How does a small protein grip a greasy patch ringed with charges? That is the problem posed by this site on bacterial cyclic pyranopterin monophosphate synthase. A helix displays alanine, leucine, valine and isoleucine among lysines, an arginine and an aspartate, with a strand running alongside.

The target's sequence: MKRSGRRPAARLSHLDQRGRARMVDVSSKPPTVRQAAAEGSLRMSREAFRAIRSRNVAKGDAVALARVAGIAAAKKTSELIPLCHAVPLEHVGVDVRLGADGHTIKVSATALARWSTGVEMEAMVAVATALLTLYDMAKAIDRGMTLGSIRLVRKSGGRSGTYVRPGS

The starting design, a helical minibinder of 69 residues: SDEALEAAIKVLLSAVGVDPGKVTEKQLKELQKENGLDDIYDFLDDDDKEFYERSIKYAKKKGILKDDD

The predicted pose of the binder on its target:
């Protein structure tokens, strides 16, 4: 069977028929279990990396602070991303992993809720905020650090089903 | 480490819209509950819970949180 060579035009979410921003109406959607995972990285000089890795209280505390900041930010996502609904998160986890290359810190986050909207943005905001917190703490050593590859890894729940990023 | 402890408590205060020095730990917990943030501590693993508790103790010592009534 021949296929049309034309796809339907992609549509941005959160827009009305005139292209103006609006929040998605969820008043008729039942709550379901929603999960999302996101990840990102912070690339830095060896000196900055070693400063974070050190077993000194300040260095261990940097990772703990980044996790706390990420969790708090996830819970405040609707205040940061204007068209997101507030979601009562049942869990947020943030993991910070120092890469074997001695230059890269990897952050991942998971979010869980029973709600009528997904939690992808909460996971993404948790990752971004944890990375920025690490950046802020080490910037006196390396102002050239790069946040990279902040991305959704997995989501489940809702009518659209499961997404898993290829290669994850 | 004192910088990280101070920063952690400032994150918590900012999340509920309160300036340093204005509330006790008990009042902070009530504000967290009102703002849907009361489960942050429960999301933390044991090492991070220890850090959180050290941040609270530091904040009381420095007057960033008022002593309990």
């Amino acid at each position: 069977m021949k296929r049309s060579g034309r796809r339907p035009a992609a549509r941005l979410s959160h827009l009305d028929q005139r292209g103006r921003a609006r929040m998605v109406d969820v008043s008729s959607k039942p709550p379901t279990v929603r999960q999302a995972a996101a990840e990102g990285s912070l690339r830095m000089s060896r000196e900055a990396f070693r400063a974070i890795r050190s077993r000194n209280v300040a260095k261990g505390d940097a990772v703990a602070l980044a996790r706390v900041a990420g969790i708090a930010a996830a819970k405040k996502t609707s205040e940061l991303i204007p068209l997101c609904h507030a979601v009562p998160l049942e869990h947020v986890g943030v993991d910070v992993r120092l890469g074997a290359d001695g230059h890269t810190i990897k952050v991942s986050a998971t979010a869980l809720a029973r709600w009528s909207t997904g939690v992808e943005m909460e996971a993404m905001v948790a990752v971004a905020t944890a990375l920025l917190t690490l950046y802020d703490m080490a910037k006196a050593i390396d102002r050239g650090m790069t946040l990279g590859s902040i991305r959704l890894v997995r989501k489940s729940g809702g009518r659209s089903g499961t997404y898993v990023r290829p290669g994850s | 480490s004192d910088e990280a402890l101070e920063a952690a408590i400032k994150v918590l205060l900012s999340a509920v819209g309160v300036d340093p020095g204005k509330v006790t730990e008990k009042q902070l917990k009530e504000l967290q509950k009102e703002n849907g943030l009361d489960d942050i501590y429960d999301f933390l693993d044991d090492d991070d819970k220890e850090f959180y508790e050290r941040s609270i103790k530091y904040a009381k010592k420095k007057g960033i949180l008022k002593d309990d009534d």

All structures and binding effects here are computed predictions, and experiments might show something different. Every change is in the binder, and each variant is built from, and compared with, the best design so far.

## Positions 30 and 56

What does E30K/I56A do? Predicted binding is weaker, so the starting design stays. Neither position holds a steady contact with the target, before or after. Reversing a charge in helix 2 or trimming a hydrophobic side chain in helix 4 may affect the binder's own fold, but the contacts offer no explanation.

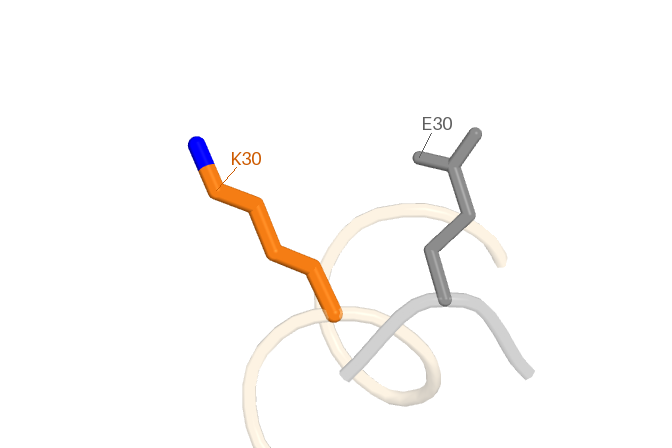
E30K, with no target residue near enough to draw; close-ups show old side chains in gray, new ones in orange and target residues in blue. Dashes in these pictures mark polar contacts in a single prediction; the discussion ignores those that don't recur across predictions.

## Two tyrosines

How does S1Y/I40Y fare? It is predicted to bind far more weakly, and cannot be placed reliably on the target. S1 only grazes target D61, whereas I40, in helix 3, nestles against target I71, A72 and K75. A bulky ring crowding that spot is the likelier culprit.

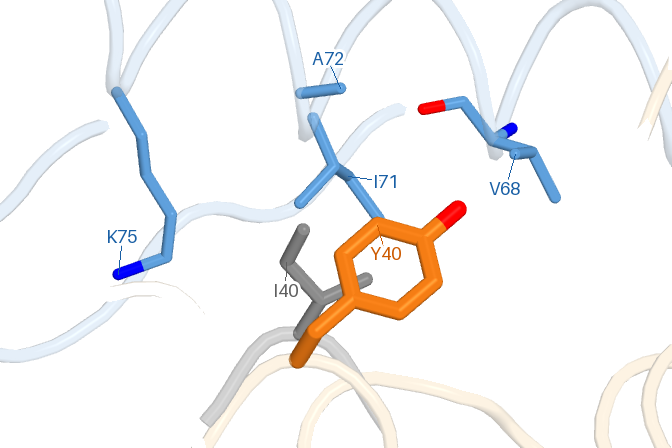
I40Y beside target V68, I71, A72 and K75.

## Positions 8, 15 and 36

What comes of A8V/A15Y/G36W? Predicted binding is much weaker, with no dependable pose. In the starting design, A8 brushes target L65, while the backbones of A15 and loop residue G36 hydrogen-bond to target K76 and K75, respectively. Larger side chains may prevent such a close approach.

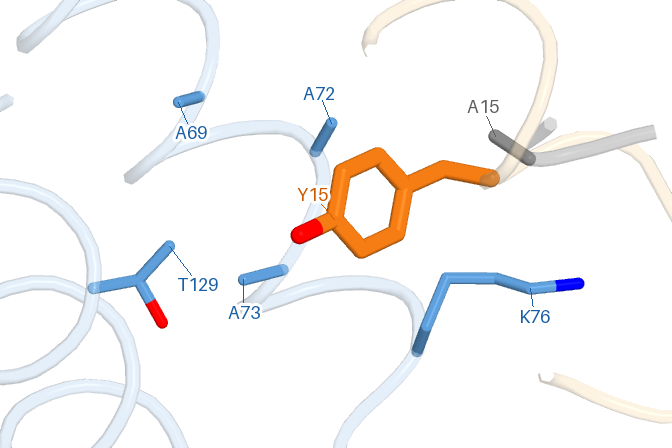
A15Y, overlaid on the earlier pose, near target A69, A72, A73 and K76.

## Positions 4, 34 and 48

And A4I/E34K/D48F? Predicted binding is about the same, and the variant is not kept. I4 adds target L65 to its D61 contact, F48 trades a salt bridge with target R67 for packing that extends to V68, and K34 stays off the interface.

The pose also shifts. Binder D45 now pairs with target R67, L12 meets target V68, and S14 replaces A15 in bonding to target K76, while I40 loses target A72 and K75. Gains and losses appear to cancel.

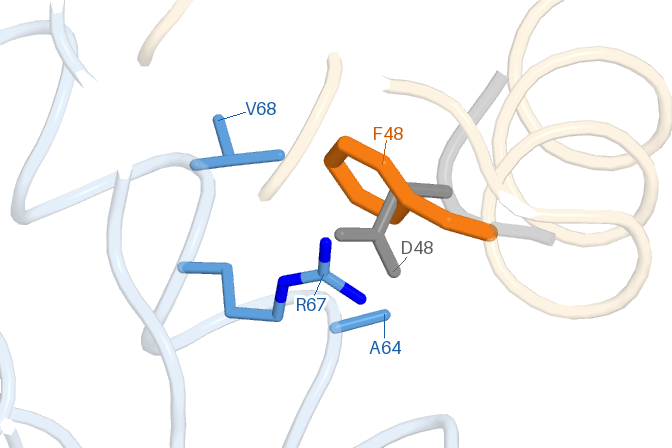
D48F with target A64, R67 and V68.

## Methionine and arginine

What happens with F43M/K61R? The variant is predicted to bind more tightly and becomes the best design so far. In helix 3, F43 lies against target I71, E90, H91 and V92, of which methionine keeps only H91 and V92. Its flexible chain may fit the strand more comfortably, though R61, away from the interface in helix 4, could also contribute.

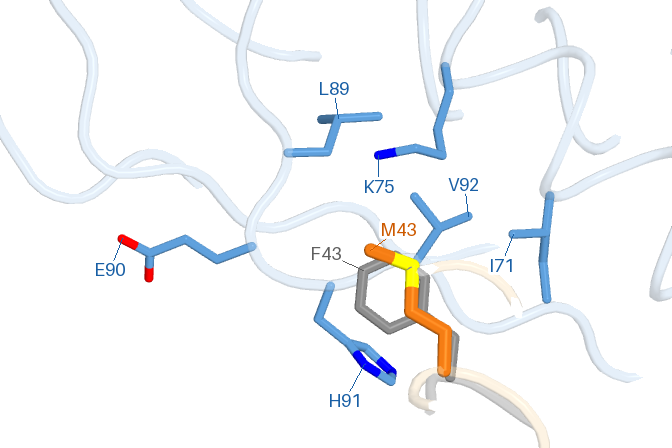
F43M among target I71, E90, H91 and V92.

## Arginine at position 8

What is the effect of A8R alone? Predicted binding weakens sharply, and the binder's placement becomes uncertain. The helix 1 alanine only skims target L65, so a long, charged side chain probably sits poorly beside that hydrophobic surface.

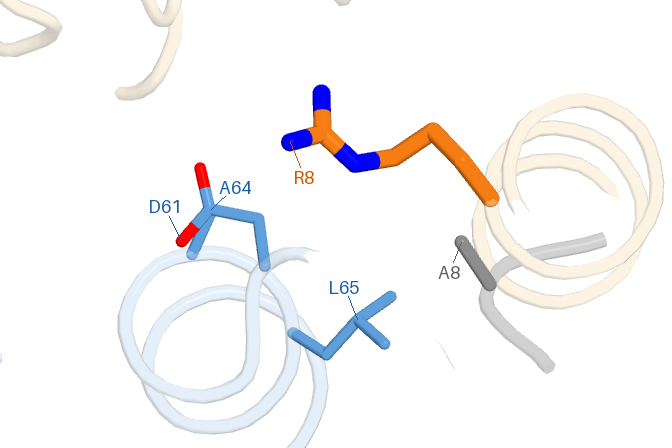
A8R near target D61, A64 and L65.

## Positions 15 and 39

How does the design respond to A15S/D39E? It is predicted to bind much more weakly, without a clear pose. A15 both rests against and hydrogen-bonds to target K76, and D39 in helix 3 forms a salt bridge with target K75. Glutamate keeps the charge, so its extra length or serine's hydroxyl may upset a close fit.

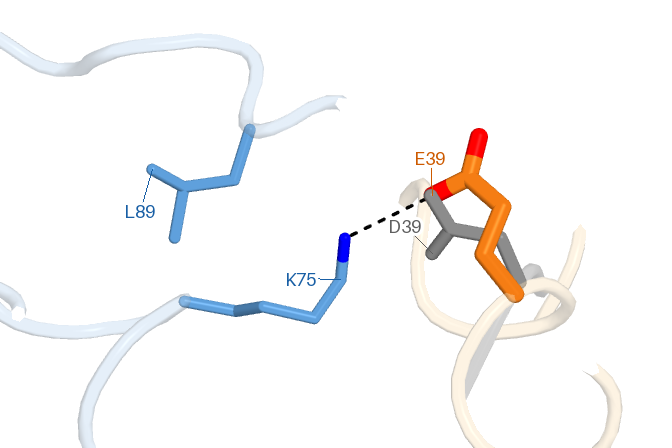
D39E with target K75 and L89.

## Positions 32, 43 and 54

Where does Q32L/M43F/R54K lead? To far weaker predicted binding. Phenylalanine regains target I71, but lysine in helix 4 fails to keep R54's salt bridge to target D61, and position 32 stays out of contact. Binder I40 also loses target K75, while L44 and F51 lose target V68. The missing bridge and looser packing plausibly both matter.

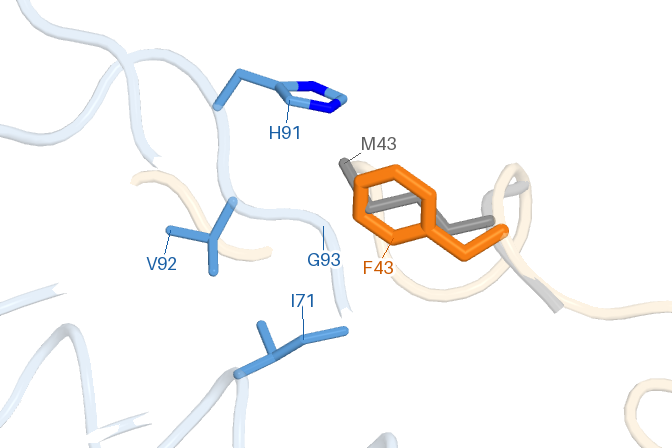
M43F, with the old binder overlaid on the new pose, near target I71, H91 and V92.

## Asparagine at position 43

What about M43N? Predicted binding is far weaker. Methionine lies against target H91 and V92, whereas the shorter, polar asparagine hardly reaches H91. This single change suggests that the position needs nonpolar reach toward the strand.

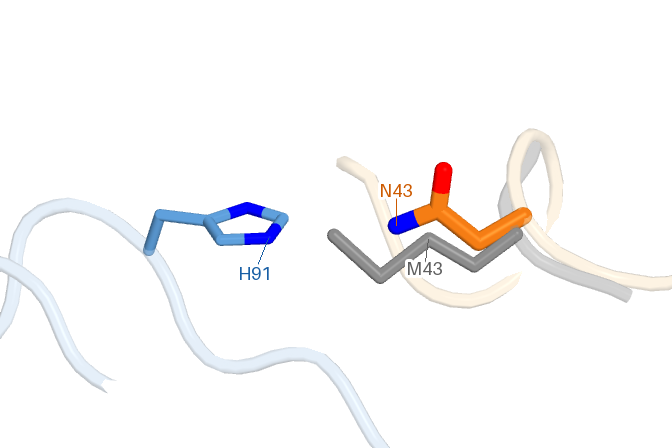
M43N beside target H91, with the old binder overlaid on the new pose.

## Positions 5, 8 and 51

How does L5I/A8K/F51L turn out? It is predicted to bind much more weakly, with no trustworthy placement. L5 has no steady target contact, but F51 in helix 4 spans target D61, A64, L65 and V68. Leucine may cover that patch poorly, and lysine at position 8 may repeat arginine's problem.

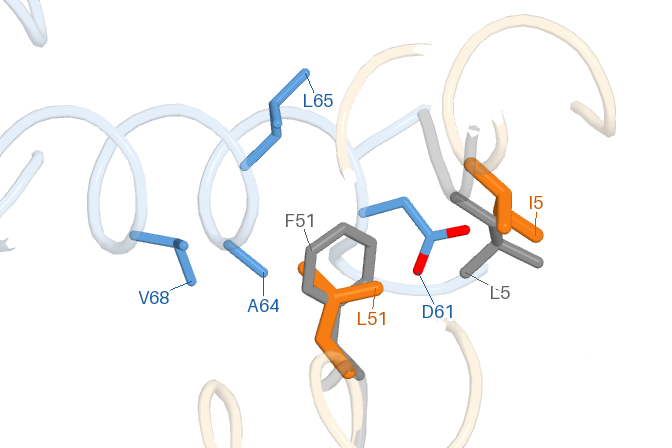
F51L and L5I, overlaid on the earlier pose, with target D61, A64, L65 and V68.

## Two smaller side chains

What follows from A15G/L37A? Predicted binding drops steeply, and no reliable pose emerges. A15 and loop residue L37 lean on target K76 and K75, respectively. Trimming them probably removes packing against the lysines' hydrocarbon stems, and glycine may also loosen helix 1.

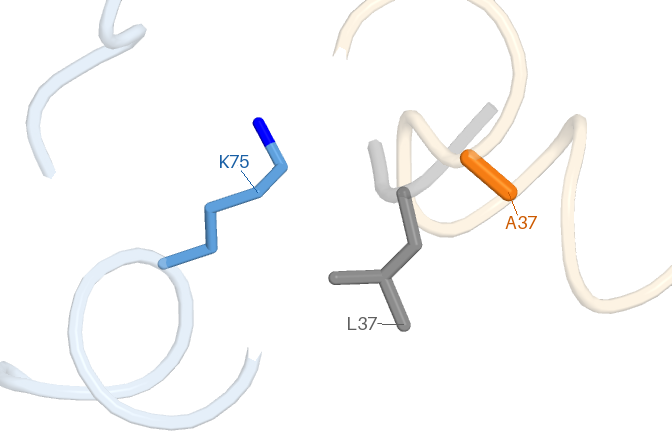
L37A, overlaid on the earlier pose, beside target K75.

## Serine at position 11

Does V11S alter anything? Yes, the variant is predicted to bind more weakly. V11 in helix 1 lightly touches target A69 and A72, and serine loses that contact. Even a glancing nonpolar contact seems useful opposite these alanines.

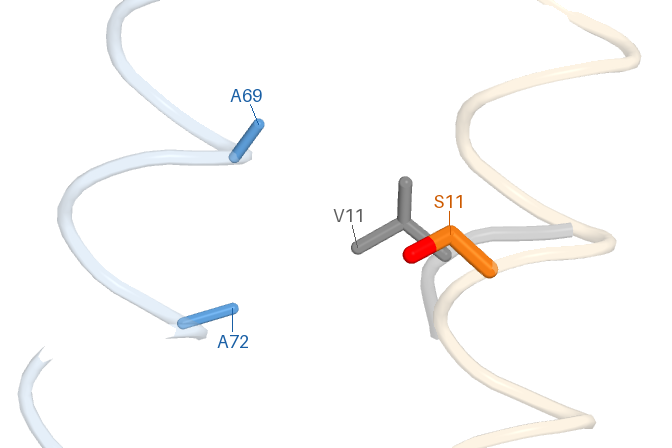
V11S with target A69 and A72.

## Three polar side chains

What does G36N/I40R/F51E bring? Much weaker predicted binding, and an unresolved pose. I40 and F51 cover the target helix's hydrophobic face, where burying charges is likely costly. Asparagine may also distort the loop where G36 bonds to target K75.

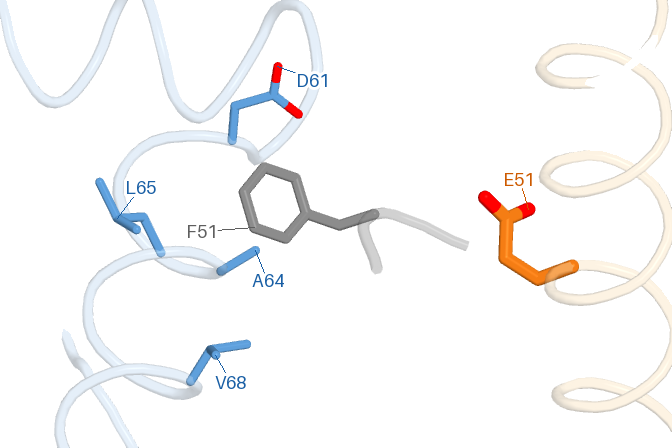
F51E, overlaid on the earlier pose, with target D61, A64, L65 and V68.

## Along helix 4

How does D48W/F51L/R54H compare? Predicted binding is far weaker, with no convincing arrangement of the complex. The changes remove the side chains that form salt bridges to target R67 and D61, along with the F51 ring between them. Their separate costs cannot be told apart.

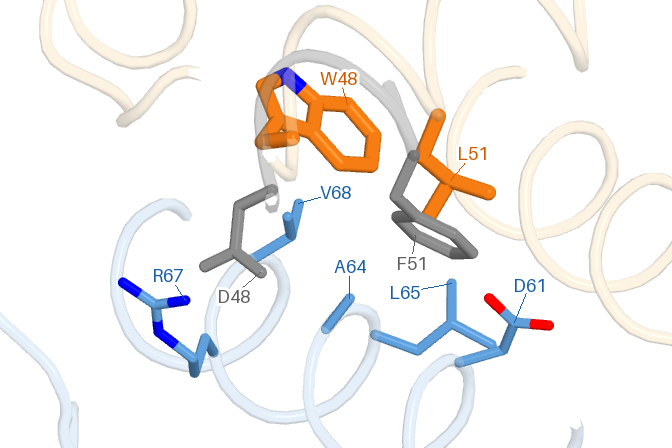
F51L and D48W near target D61, A64, L65, R67 and V68.

## Tyrosine at position 8

What does A8Y do by itself? The variant is predicted to bind more weakly. Tyrosine reaches target A64, L65 and V68, far more than alanine does. However, binder F51 loses target L65 and V68, and L44 loses target V68, so the new ring seems to displace better packing.

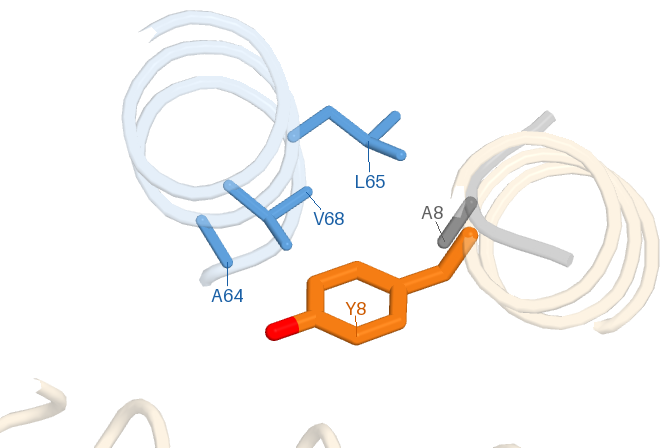
A8Y against target A64, L65 and V68.

## Positions 5, 43 and 51

And L5Y/M43V/F51L? Predicted binding is much weaker, and the pose is in doubt. L5 lies off the interface, but valine may fall short of target H91 and V92, and leucine offers less surface than F51. Every variant containing F51L fares badly, though none tests it alone.

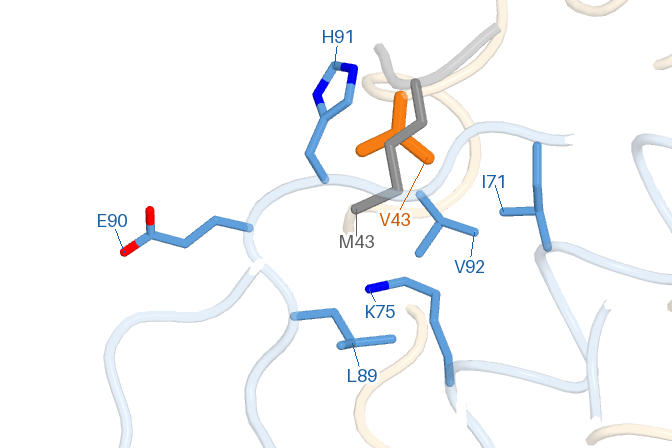
M43V among target I71, E90, H91 and V92.

## Proline at position 4

What is the result of A4P? Predicted binding is stronger, and the change is carried forward. Proline keeps alanine's contact with target D61 and adds L65. Binder V11 settles against target A69, although S1 loses a backbone hydrogen bond to target D61. Proline is often tolerated in a helix's first turn, where its ring may add packing at little cost.

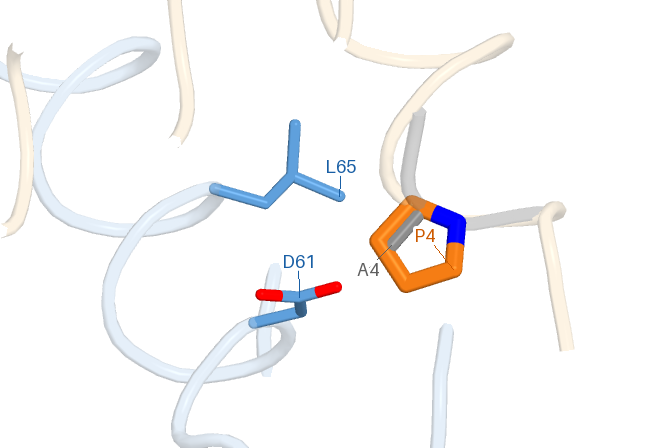
A4P beside target D61 and L65.

## Positions 14, 45 and 56

How does S14A/D45S/I56F do? It is predicted to bind more tightly, and all three changes are kept. None of these positions, in helix 1, a loop and helix 4, steadily touches the target before or after, so contacts do not explain the gain. Alanine's preference for helices or phenylalanine's bulk might stabilize the binder itself.

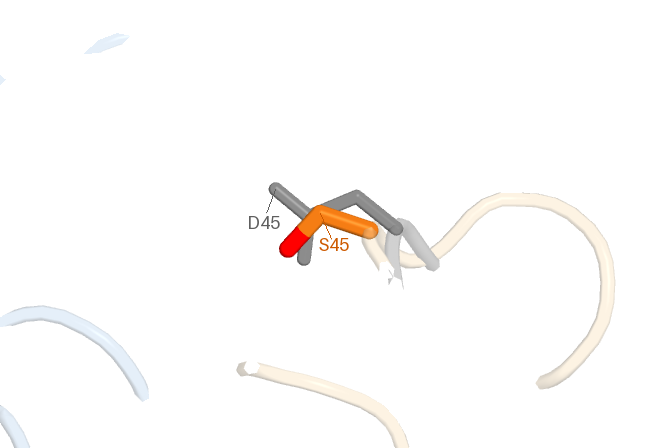
D45S, with no target residue close enough to draw.

## Positions 36 and 43

What happens with G36Q/M43Y? Predicted binding is far weaker, with no well-defined pose. Glutamine may strain the loop that bonds to target K75, while tyrosine may be too large or rigid for methionine's place against target H91 and V92.

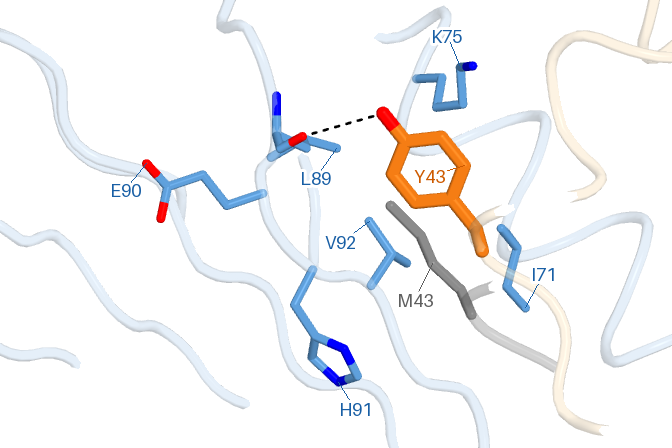
M43Y near target I71, E90, H91 and V92.

## What this target wants

The best design overall carries A4P/S14A/F43M/D45S/I56F/K61R. It is predicted to bind far more tightly than the start, with a confidently modelled interface.

Its sequence: SDEPLEAAIKVLLAAVGVDPGKVTEKQLKELQKENGLDDIYDMLSDDDKEFYERSFKYAKRKGILKDDD

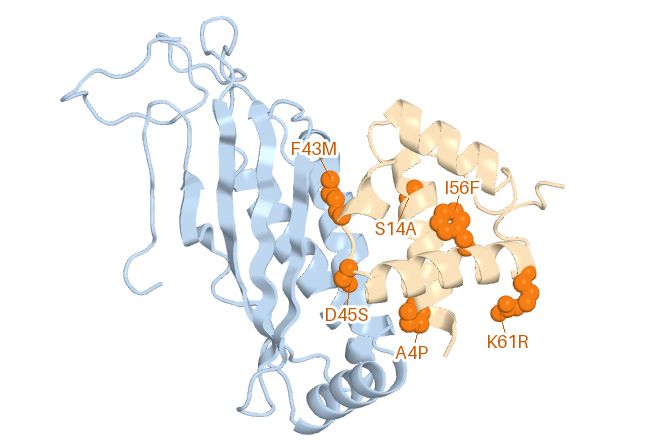
The final complex, with the target pale blue, the binder pale orange and side chains that differ from the start as orange spheres.

The predictions favor nonpolar cover for the target helix, supplied by binder P4, A7, I40, L44 and the broad ring of F51, with light help from V11. At position 43, they favor flexible methionine against target H91 and V92.

Around this core, the favored design pairs binder D39 with target K75, D48 with target R67, and R54 with target D61, despite the like charge of nearby target K59. The D48 bridge looks negotiable, since one variant breaks even with another aspartate taking over. Small A15 and G36 offer backbone hydrogen bonds to target K76 and K75, with L37 packed alongside.

The predictions argue against a large or charged side chain at position 8 and short polar ones at 11 and 43. Less directly, from combined changes, they discourage replacing A15, G36, I40 or F51. Extra contacts are no guarantee of stronger predicted binding, particularly when they displace packing already in place.